Nanobody design against a TonB C-terminal domain-containing protein

The chemical problem at this site is a mixed surface. Exposed strands offer backbone that a binder can pair with, but their side chains alternate between greasy ones and positively charged arginines, and a neighbouring loop adds prolines and a lysine. A binder has to cover the greasy patches, answer the positive charge, and keep its own backbone close enough to pair.

The target was a TonB C-terminal domain-containing protein from Acidobacteriota. TonB proteins help pass energy from the inner membrane to transporters in the outer membrane of Gram-negative bacteria. The binder was a nanobody, a single antibody domain that makes contact mainly through three loops, CDR1 to CDR3. All structures and outcomes described here were computed; none was measured at the bench.

Target sequence: MRVTYTPKPSYTDSARQNQVQGKVTLRVTFLASGGIGNISTVKGLPNGLTEQAIAAARAIRFTPAMVNGQPRSVTRQVEFNFAIY

Starting nanobody: EVQLVESGGGLVQAGGFLRLSCELRGSTDDNYFDAWFRQAPGKEREFVAGMQYVTIYAEFVKGRFTISRDNAKSTVYLQMSSLKPEDTAIYFCAREKAAISPDLVGTKPYWGRGTQVTVSS

This is the structural model for those sequences.
Amino acid sequence: MRVTYTPKPSYTDSARQNQVQGKVTLRVTFLASGGIGNISTVKGLPNGLTEQAIAAARAIRFTPAMVNGQPRSVTRQVEFNFAIY
Amino acid sequence: EVQLVESGGGLVQAGGFLRLSCELRGSTDDNYFDAWFRQAPGKEREFVAGMQYVTIYAEFVKGRFTISRDNAKSTVYLQMSSLKPEDTAIYFCAREKAAISPDLVGTKPYWGRGTQVTVSS
């Protein structure tokens, strides 16, 4: 599998105001069809940041994993780091 | 021209640790997705970890490996711990220029030559 596009996740106004920082960890299924499948949350953040990470994960573009020349669905851990500087 | 040089491989006992390095000569630009792949004998090359704005790990990593980047040294690292004999492979770093928008087609990746990791039981 080759990732060809990752969006930059957006802060929410409330998360910025409350200075929420850290990592959101998702499990994302990258389908053999080239689409994004199931997304489950391993570790979230409050104030809408988990929701922002899920939205960004759905916009990831990729070339599907290939096994013996056939596309395969794979599940991977995806981490989003939110920091205020 | 972009060149990728891996180092840090070697022989280690099960349960041990290694840090792989990939020197990214010719660029420190943030517009790249940098990744580690591995290939064991008789198997296809498989994704291990990659990073740009997000970090992505293969399921088999299960928190044992950490990818990181030091832009000052133009180097991408793979910190490996709790190593198992099934981690034995040639580890390759790769760099792909990420598309600026979802409507653009990405470029062909640059590959390193690989570094051998051997984990004994």
């Amino acid at each position: 599998m080759r990732v060809t596009y990752t969006p930059k996740p957006s802060y929410t106004d409330s998360a910025r105001q409350n200075q929420v920082q850290g990592k959101v960890t998702l499990r994302v299924t990258f389908l053999a069809s080239g689409g994004i499948g199931n997304i489950s949350t391993v570790k979230g953040l409050p104030n809408g940041l988990t929701e922002q990470a899920i939205a960004a994960a759905r916009a990831i573009r990729f070339t599907p994993a290939m096994v013996n020349g056939q596309p395969r669905s794979v599940t991977r851990q995806v981490e989003f780091n939110f920091a205020i500087y | 021209e972009v060149q990728l040089v891996e180092s840090g491989g070697g022989l280690v006992q099960a349960g041990g640790f290694l840090r792989l390095s990939c020197e990214l000569r010719g660029s420190t630009d943030d517009n790249y997705f940098d990744a580690w792949f591995r290939q064991a004998p008789g198997k296809e090359r498989e994704f291990v970890a990659g990073m740009q704005y997000v970090t992505i790990y293969a399921e088999f990593v299960k928190g044992r490996f950490t990818i990181s980047r030091d832009n000052a040294k133009s180097t991408v690292y793979l910190q490996m711990s709790s190593l198992k004999p099934e981690d034995t492979a040639i580890y390759f770093c790769a760099r792909e220029k990420a598309a600026i928008s979802p409507d653009l087609v990405g470029t062909k990746p640059y590959w390193g030559r690989g570094t051998q990791v051997t984990v004994s039981s």

Numbering runs sequentially along each chain as shown, not by an antibody scheme. In the starting model, CDR2 did much of the work: T55 and Y57 paired backbone to backbone with the target's E79 and Q77, Y53 lay against its P7 and K8, and E59 formed a salt bridge with its R27. In CDR3, E96 formed a salt bridge with the target's R2, and A99 paired with its T4. F33 in CDR1 covered the target's V3. Each candidate below was built on the incumbent, the best design so far, and replaced it only if the prediction improved.

1. The first candidate carried E96->G in CDR3, and the modelled interaction got much weaker, so the starting design remained the incumbent. E96 had formed a salt bridge with the target's R2; G96 made no lasting contact. The pose also shifted, costing F33 its contact with V3, A99 its backbone pairing with T4, and P102 its contact with Y5. Glycine has no side chain to answer an arginine's charge, which probably started the trouble.

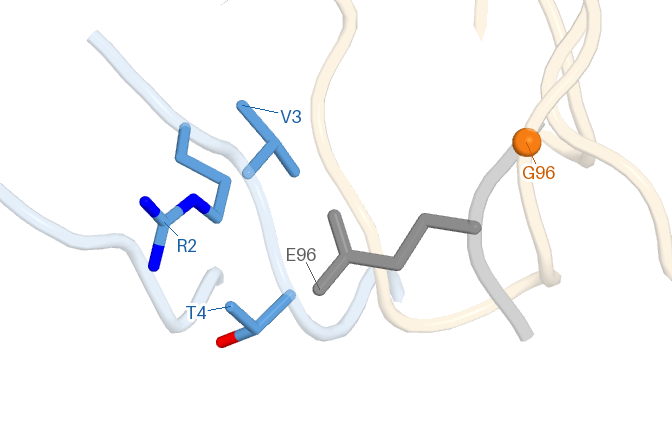
E96->G with the target's R2, V3 and T4; the old side chain is gray, the new one orange and the target residues blue. In every panel, a dashed line is a polar contact in that particular model; the text counts only contacts that most of the models share.

2. F33->Y, in CDR1, gave a weaker modelled interaction, and the incumbent stayed. Both side chains rested on the target's V3, so the listed contact did not change. What differed was a hydroxyl group, and a likely reason is that this polar addition was poorly suited to a greasy neighbour.

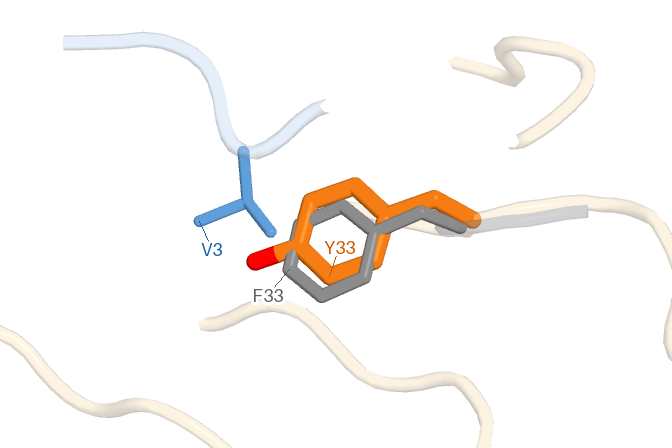
F33->Y beside the target's V3.

3. With S101->M in CDR3, the modelled interaction was essentially unchanged, and the incumbent was kept. S101 had only grazed the target's Y5, and M101 made no steady contact with the target at all. The longer, greasier side chain found nothing to cover, which fits a position with little influence on the interface.

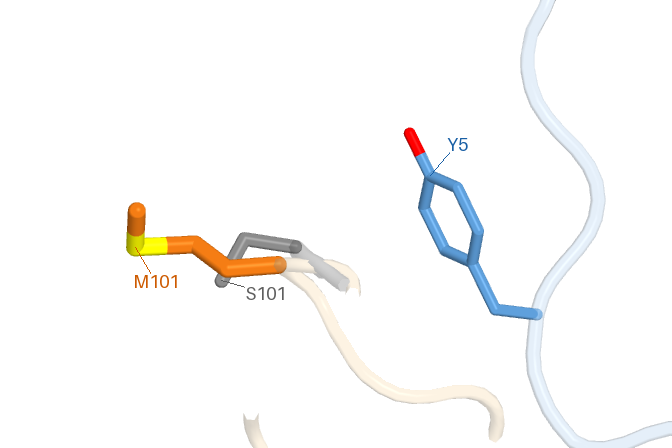
S101->M near the target's Y5.

4. A58->M, in CDR2, was predicted to bind much more weakly, so the incumbent held. A58 is a small residue that lightly touched the target's R76. The model could not place the methionine variant reliably, so there are no new contacts to compare. Methionine is far bulkier than alanine, and crowding is a plausible cause, though not one the model shows.

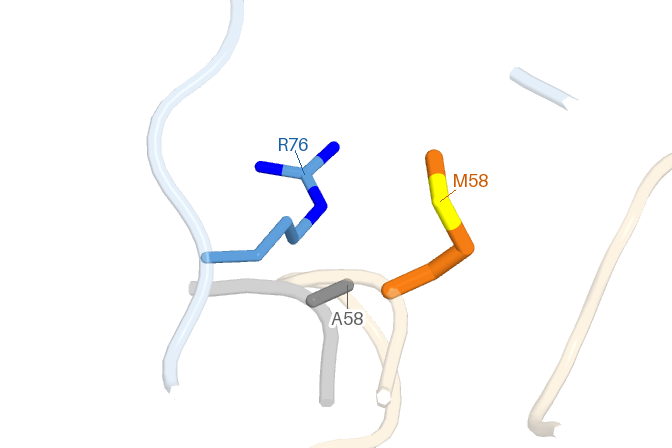
A58->M near the target's R76.

5. The modelled interaction weakened with Y57->V in CDR2, and the incumbent was retained. The backbone pairing with the target's Q77 survived, since it does not depend on the side chain. The contact between the tyrosine ring and E79 was lost. Valine is probably too small to replace it.

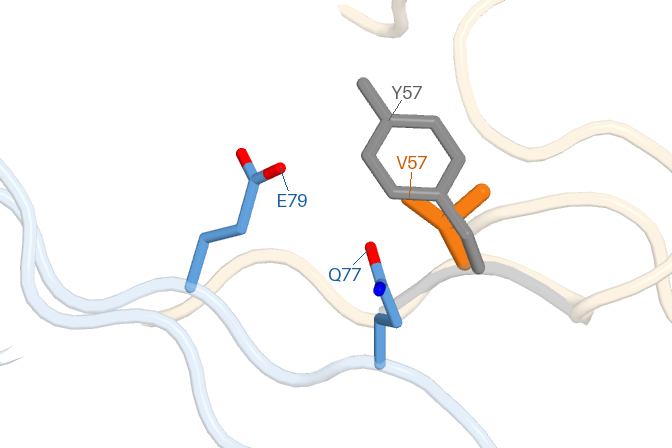
Y57->V with the target's Q77 and E79.

6. E96->L returned to the CDR3 glutamate, and the modelled interaction again became weaker, though by less than with glycine. The incumbent did not change. L96 still lay against the target's R2, but the salt bridge was gone. Leucine offers bulk without charge, and the result suggests that bulk alone does not satisfy this arginine.

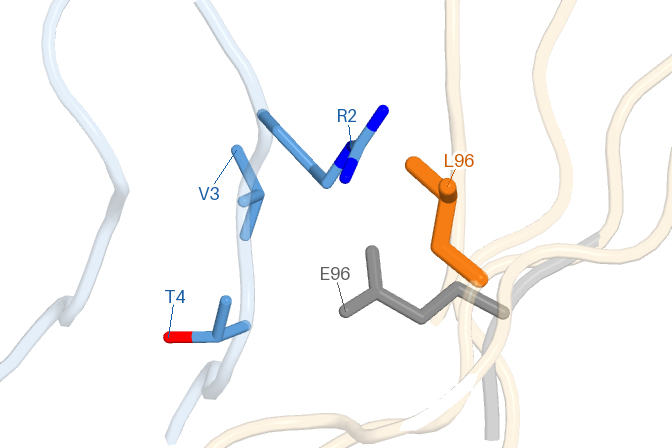
E96->L with the target's R2, V3 and T4.

7. V54->A, in CDR2, made the modelled interaction stronger and became the new incumbent. V54 had touched the target's T6, V78 and F80. A54 gave up V78 but kept the other two, and its backbone gained a hydrogen bond to T6. Nearby, the backbone of Y53 also bonded to T6, and the side chain of Q52 reached T6's backbone. The smaller side chain may have let this stretch settle closer to the loop.

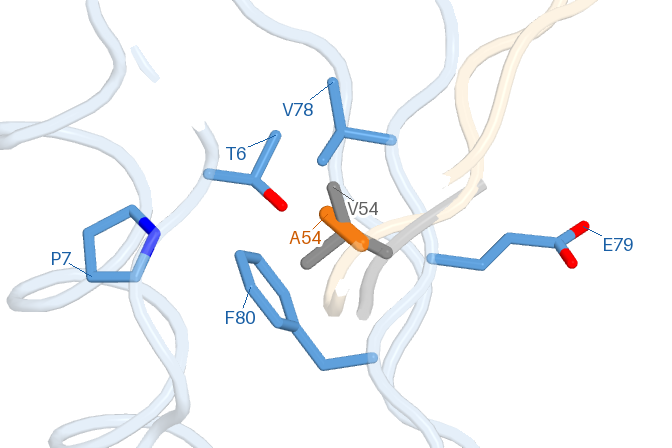
V54->A with the target's T6, P7, V78, E79 and F80.

8. F33->S brought a much weaker modelled interaction, leaving the V54->A design as the incumbent. In that design F33 covered both V3 and T6 of the target; S33 held neither. The backbone hydrogen bonds from Y53 and A54 to T6 disappeared too, along with A54's packing there. Serine is small and polar, so it probably could not fill the space left by the phenylalanine.

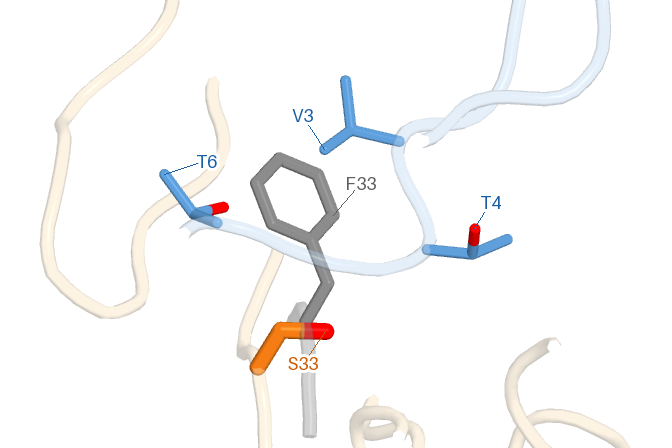
F33->S with the target's V3, T4 and T6.

9. E59->N, in CDR2, weakened the modelled interaction, and the incumbent stayed in place. E59 had formed a salt bridge with the target's R27. N59 only brushed R27, T75 and R76. Asparagine is polar but uncharged, so the likeliest loss is the attraction between opposite charges.

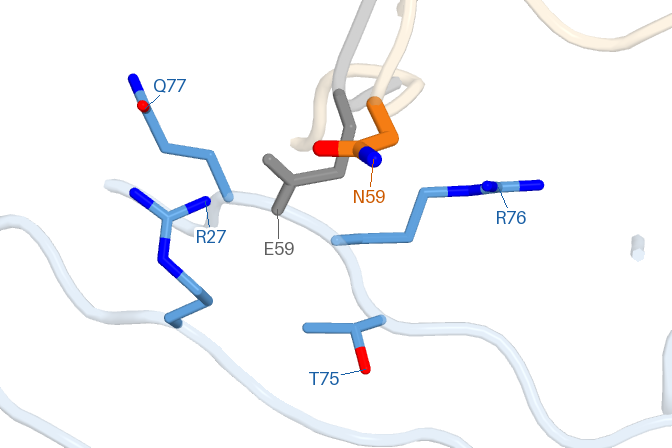
E59->N with the target's R27, T75, R76 and Q77.

10. Next came Y53->W in CDR2, for which a stronger interaction was predicted, and this design took over as the incumbent. Y53 had touched the target's P7 and K8 while its backbone bonded to T6. W53 kept all of that and added side-chain contact with T6. Tryptophan's larger aromatic surface probably covers this proline-containing loop more fully.

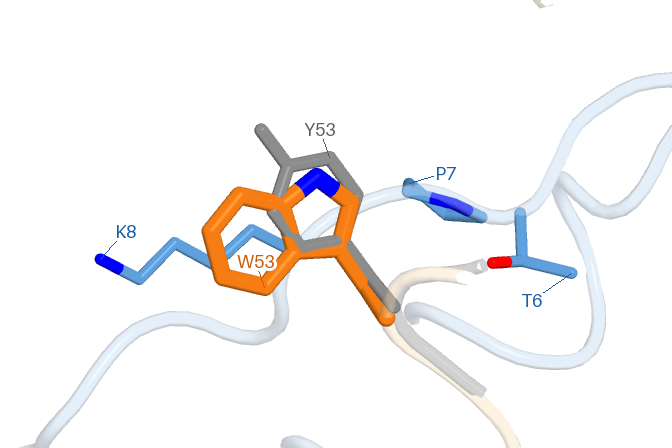
Y53->W with the target's T6, P7 and K8.

11. For Y57->R, in CDR2, the modelled interaction was much weaker, and the incumbent, now carrying W53 and A54, was unaffected. The backbone pairing with the target's Q77 remained, and R57 added a hydrogen bond to the same residue, but the contact with E79 vanished. Elsewhere, F37 lost its contact with R2 and A99 lost Y5, while E59 gained T75. Arginine might have been expected to suit the acidic E79, yet no such contact formed. The lost aromatic contact is a likely part of the cost.

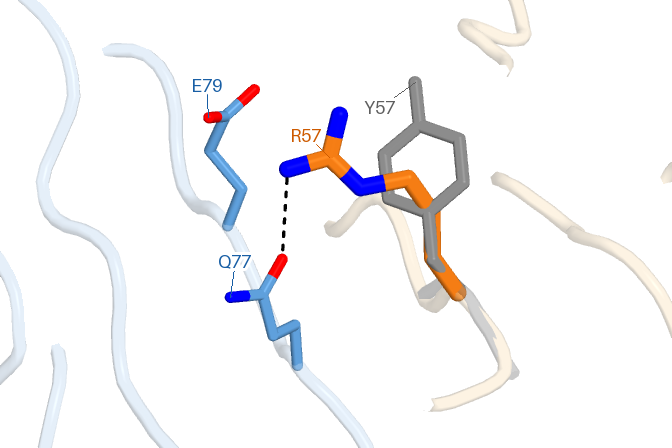
Y57->R with the target's Q77 and E79.

12. A99->H, in CDR3, left the modelled interaction about the same, so the incumbent was kept. A99 had touched the target's Y5, with a backbone hydrogen bond to R61. H99 instead paired backbone to backbone with T4, and E59 gained a contact with T75. These gains and losses may simply have offset each other.

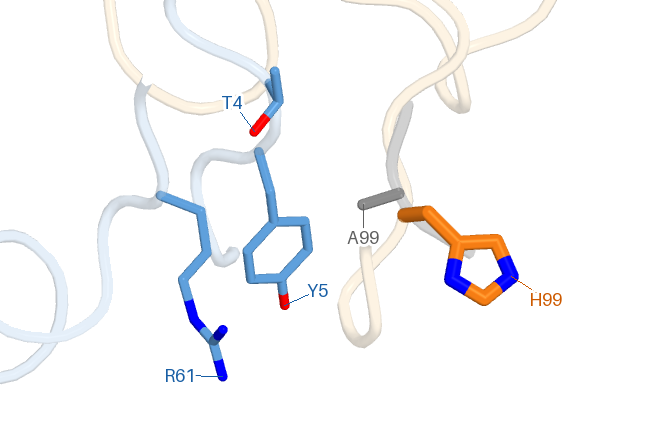
A99->H with the target's T4, Y5 and R61.

13. The candidate with P109->I in CDR3 was predicted to interact much more weakly, and the incumbent stood. Both residues lay against the target's R2, so the direct contact survived. The losses were elsewhere: F37 came away from R2, and A99 from Y5. Proline is more rigid than isoleucine, so a change in the loop's shape is possible, but the contacts do not settle the question.

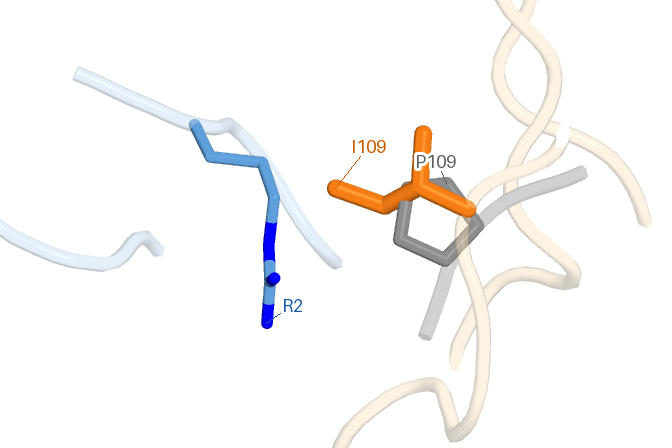
P109->I beside the target's R2.

14. K97->R, in CDR3, strengthened the modelled interaction, and the design carrying it became the incumbent. The contacts do not explain why. K97 had barely reached the target's T4, R97 made no steady contact, and A99 lost its contact with Y5. Both side chains are positively charged, so the mutation did not alter the charge either. It is a predicted gain without a visible cause.

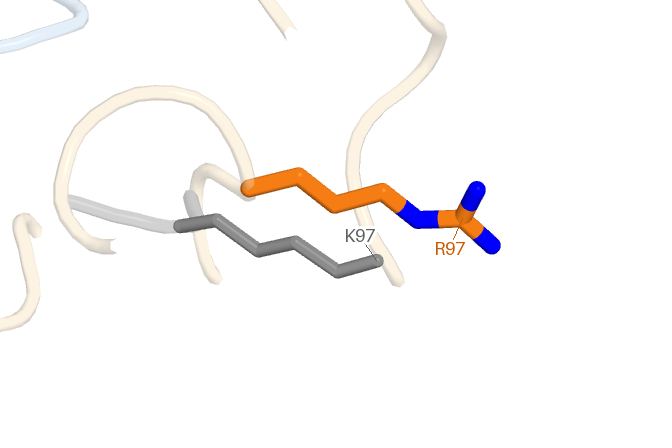
K97->R, with no target residue close enough to be drawn.

15. W53->E, in CDR2, led to a much weaker modelled interaction, and the incumbent, with W53, A54 and R97, was retained. W53 had covered the target's P7 and K8, with its backbone bonded to T6. No reliable pose was found for E53. A negative charge near K8 might look attractive, but it apparently did not make up for the lost aromatic surface.

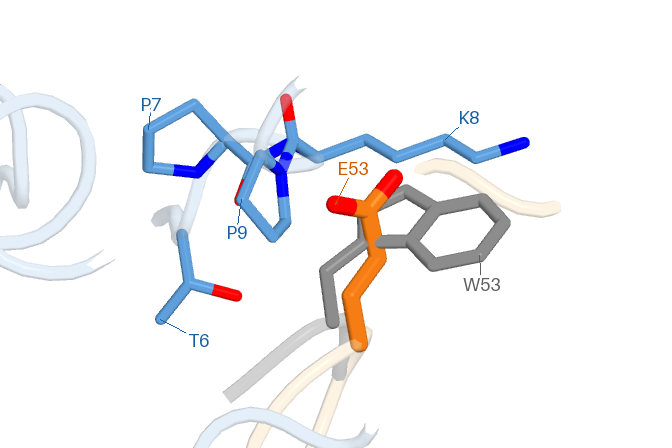
W53->E, laid onto the earlier design's pose, with the target's T6, P7, K8 and P9.

16. F33->L tested another greasy side chain in CDR1, and the modelled interaction became much weaker, so the incumbent remained. L33 kept V3 and touched T4, but lost T6. A99 and I100 gained backbone hydrogen bonds to the target's R61, while Y57 lost E79, E96 lost its packing on T4, and T107 lost its backbone bond to R2. Leucine is greasy but not aromatic, so greasiness alone seems not to be enough here.

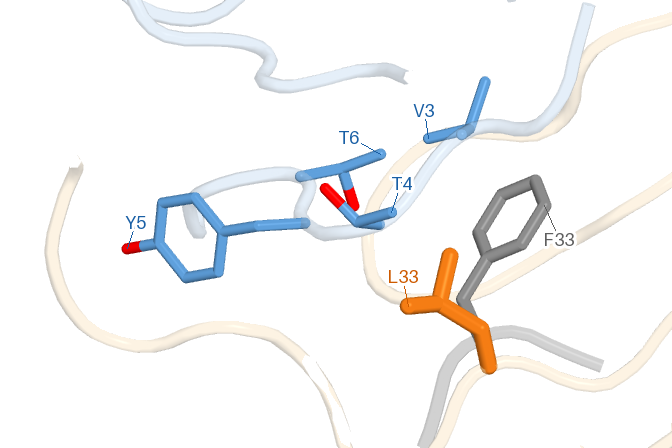
F33->L with the target's V3, T4, Y5 and T6.

17. E96->Q, in CDR3, also weakened the modelled interaction, and the incumbent was unchanged. The salt bridge to the target's R2 became a plain hydrogen bond, the packing on T4 was lost, and so was T107's backbone bond to R2. Glutamine is nearly the same size as glutamate but has no charge, which points to the charge as the feature that matters.

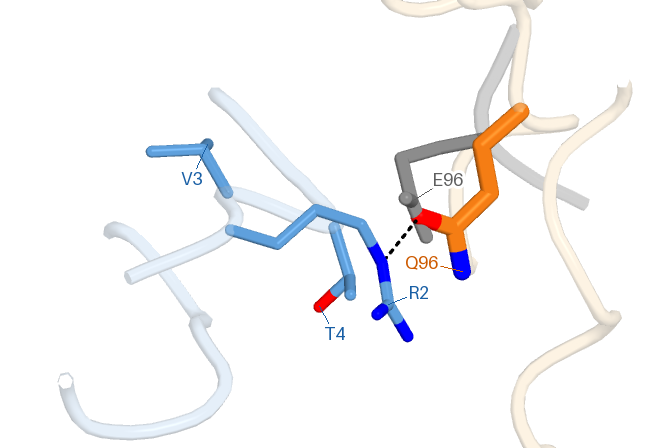
E96->Q with the target's R2, V3 and T4.

18. W53->D, in CDR2, was predicted to leave a much weaker interaction, so the incumbent kept its place. As with glutamate, the model gave no trustworthy pose to set against W53's contacts with the target's P7 and K8. Aspartate is small and charged, and probably cannot replace a broad aromatic ring.

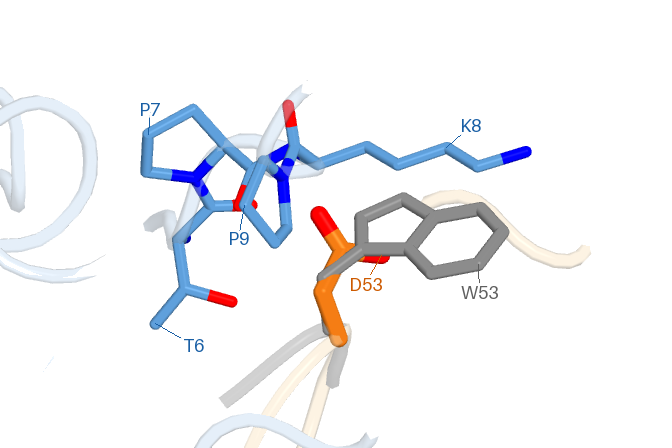
W53->D, laid onto the earlier design's pose, with the target's T6, P7, K8 and P9.

The best design overall was therefore the one carrying Y53->W, V54->A and K97->R, with a predicted interaction much stronger than that of the starting nanobody.

Final nanobody: EVQLVESGGGLVQAGGFLRLSCELRGSTDDNYFDAWFRQAPGKEREFVAGMQWATIYAEFVKGRFTISRDNAKSTVYLQMSSLKPEDTAIYFCARERAAISPDLVGTKPYWGRGTQVTVSS

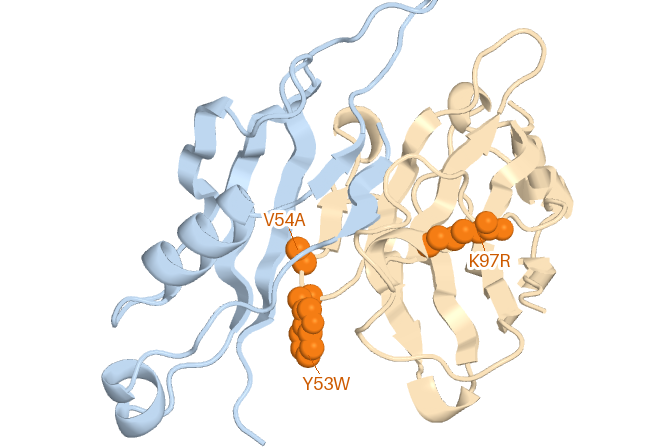
The whole final complex, with the target pale blue, the binder pale orange, and the side chains that differ from the start shown as orange spheres.

What this target wants from a binder

The predictions favor a binder that matches each part of the surface with its own chemistry. Against the target's T6, P7 and K8, position 53 wants a large aromatic side chain, with tryptophan preferred to tyrosine and acids avoided despite the lysine. Next to it, position 54 favors alanine over valine, which came with more hydrogen bonding to T6. Position 33, over V3 and T6, wants phenylalanine: tyrosine, serine and leucine were all predicted to be worse.

The arginines call for negative charge. Glutamate at 96 suits R2 better than glutamine, leucine or glycine, and glutamate at 59 suits R27 better than asparagine. At 57, tyrosine's contact with E79 appears worth keeping, since backbone pairing with Q77 persisted in both weaker variants.

Other lessons are less certain. Methionine at 58 and isoleucine at 109 are best avoided, though each was the only substitution tried there and the reasons are unclear. Arginine at 97 is favored without an explanation from the contacts. Positions 99 and 101 tolerated the single change each received, so they seem less promising places to look for large gains.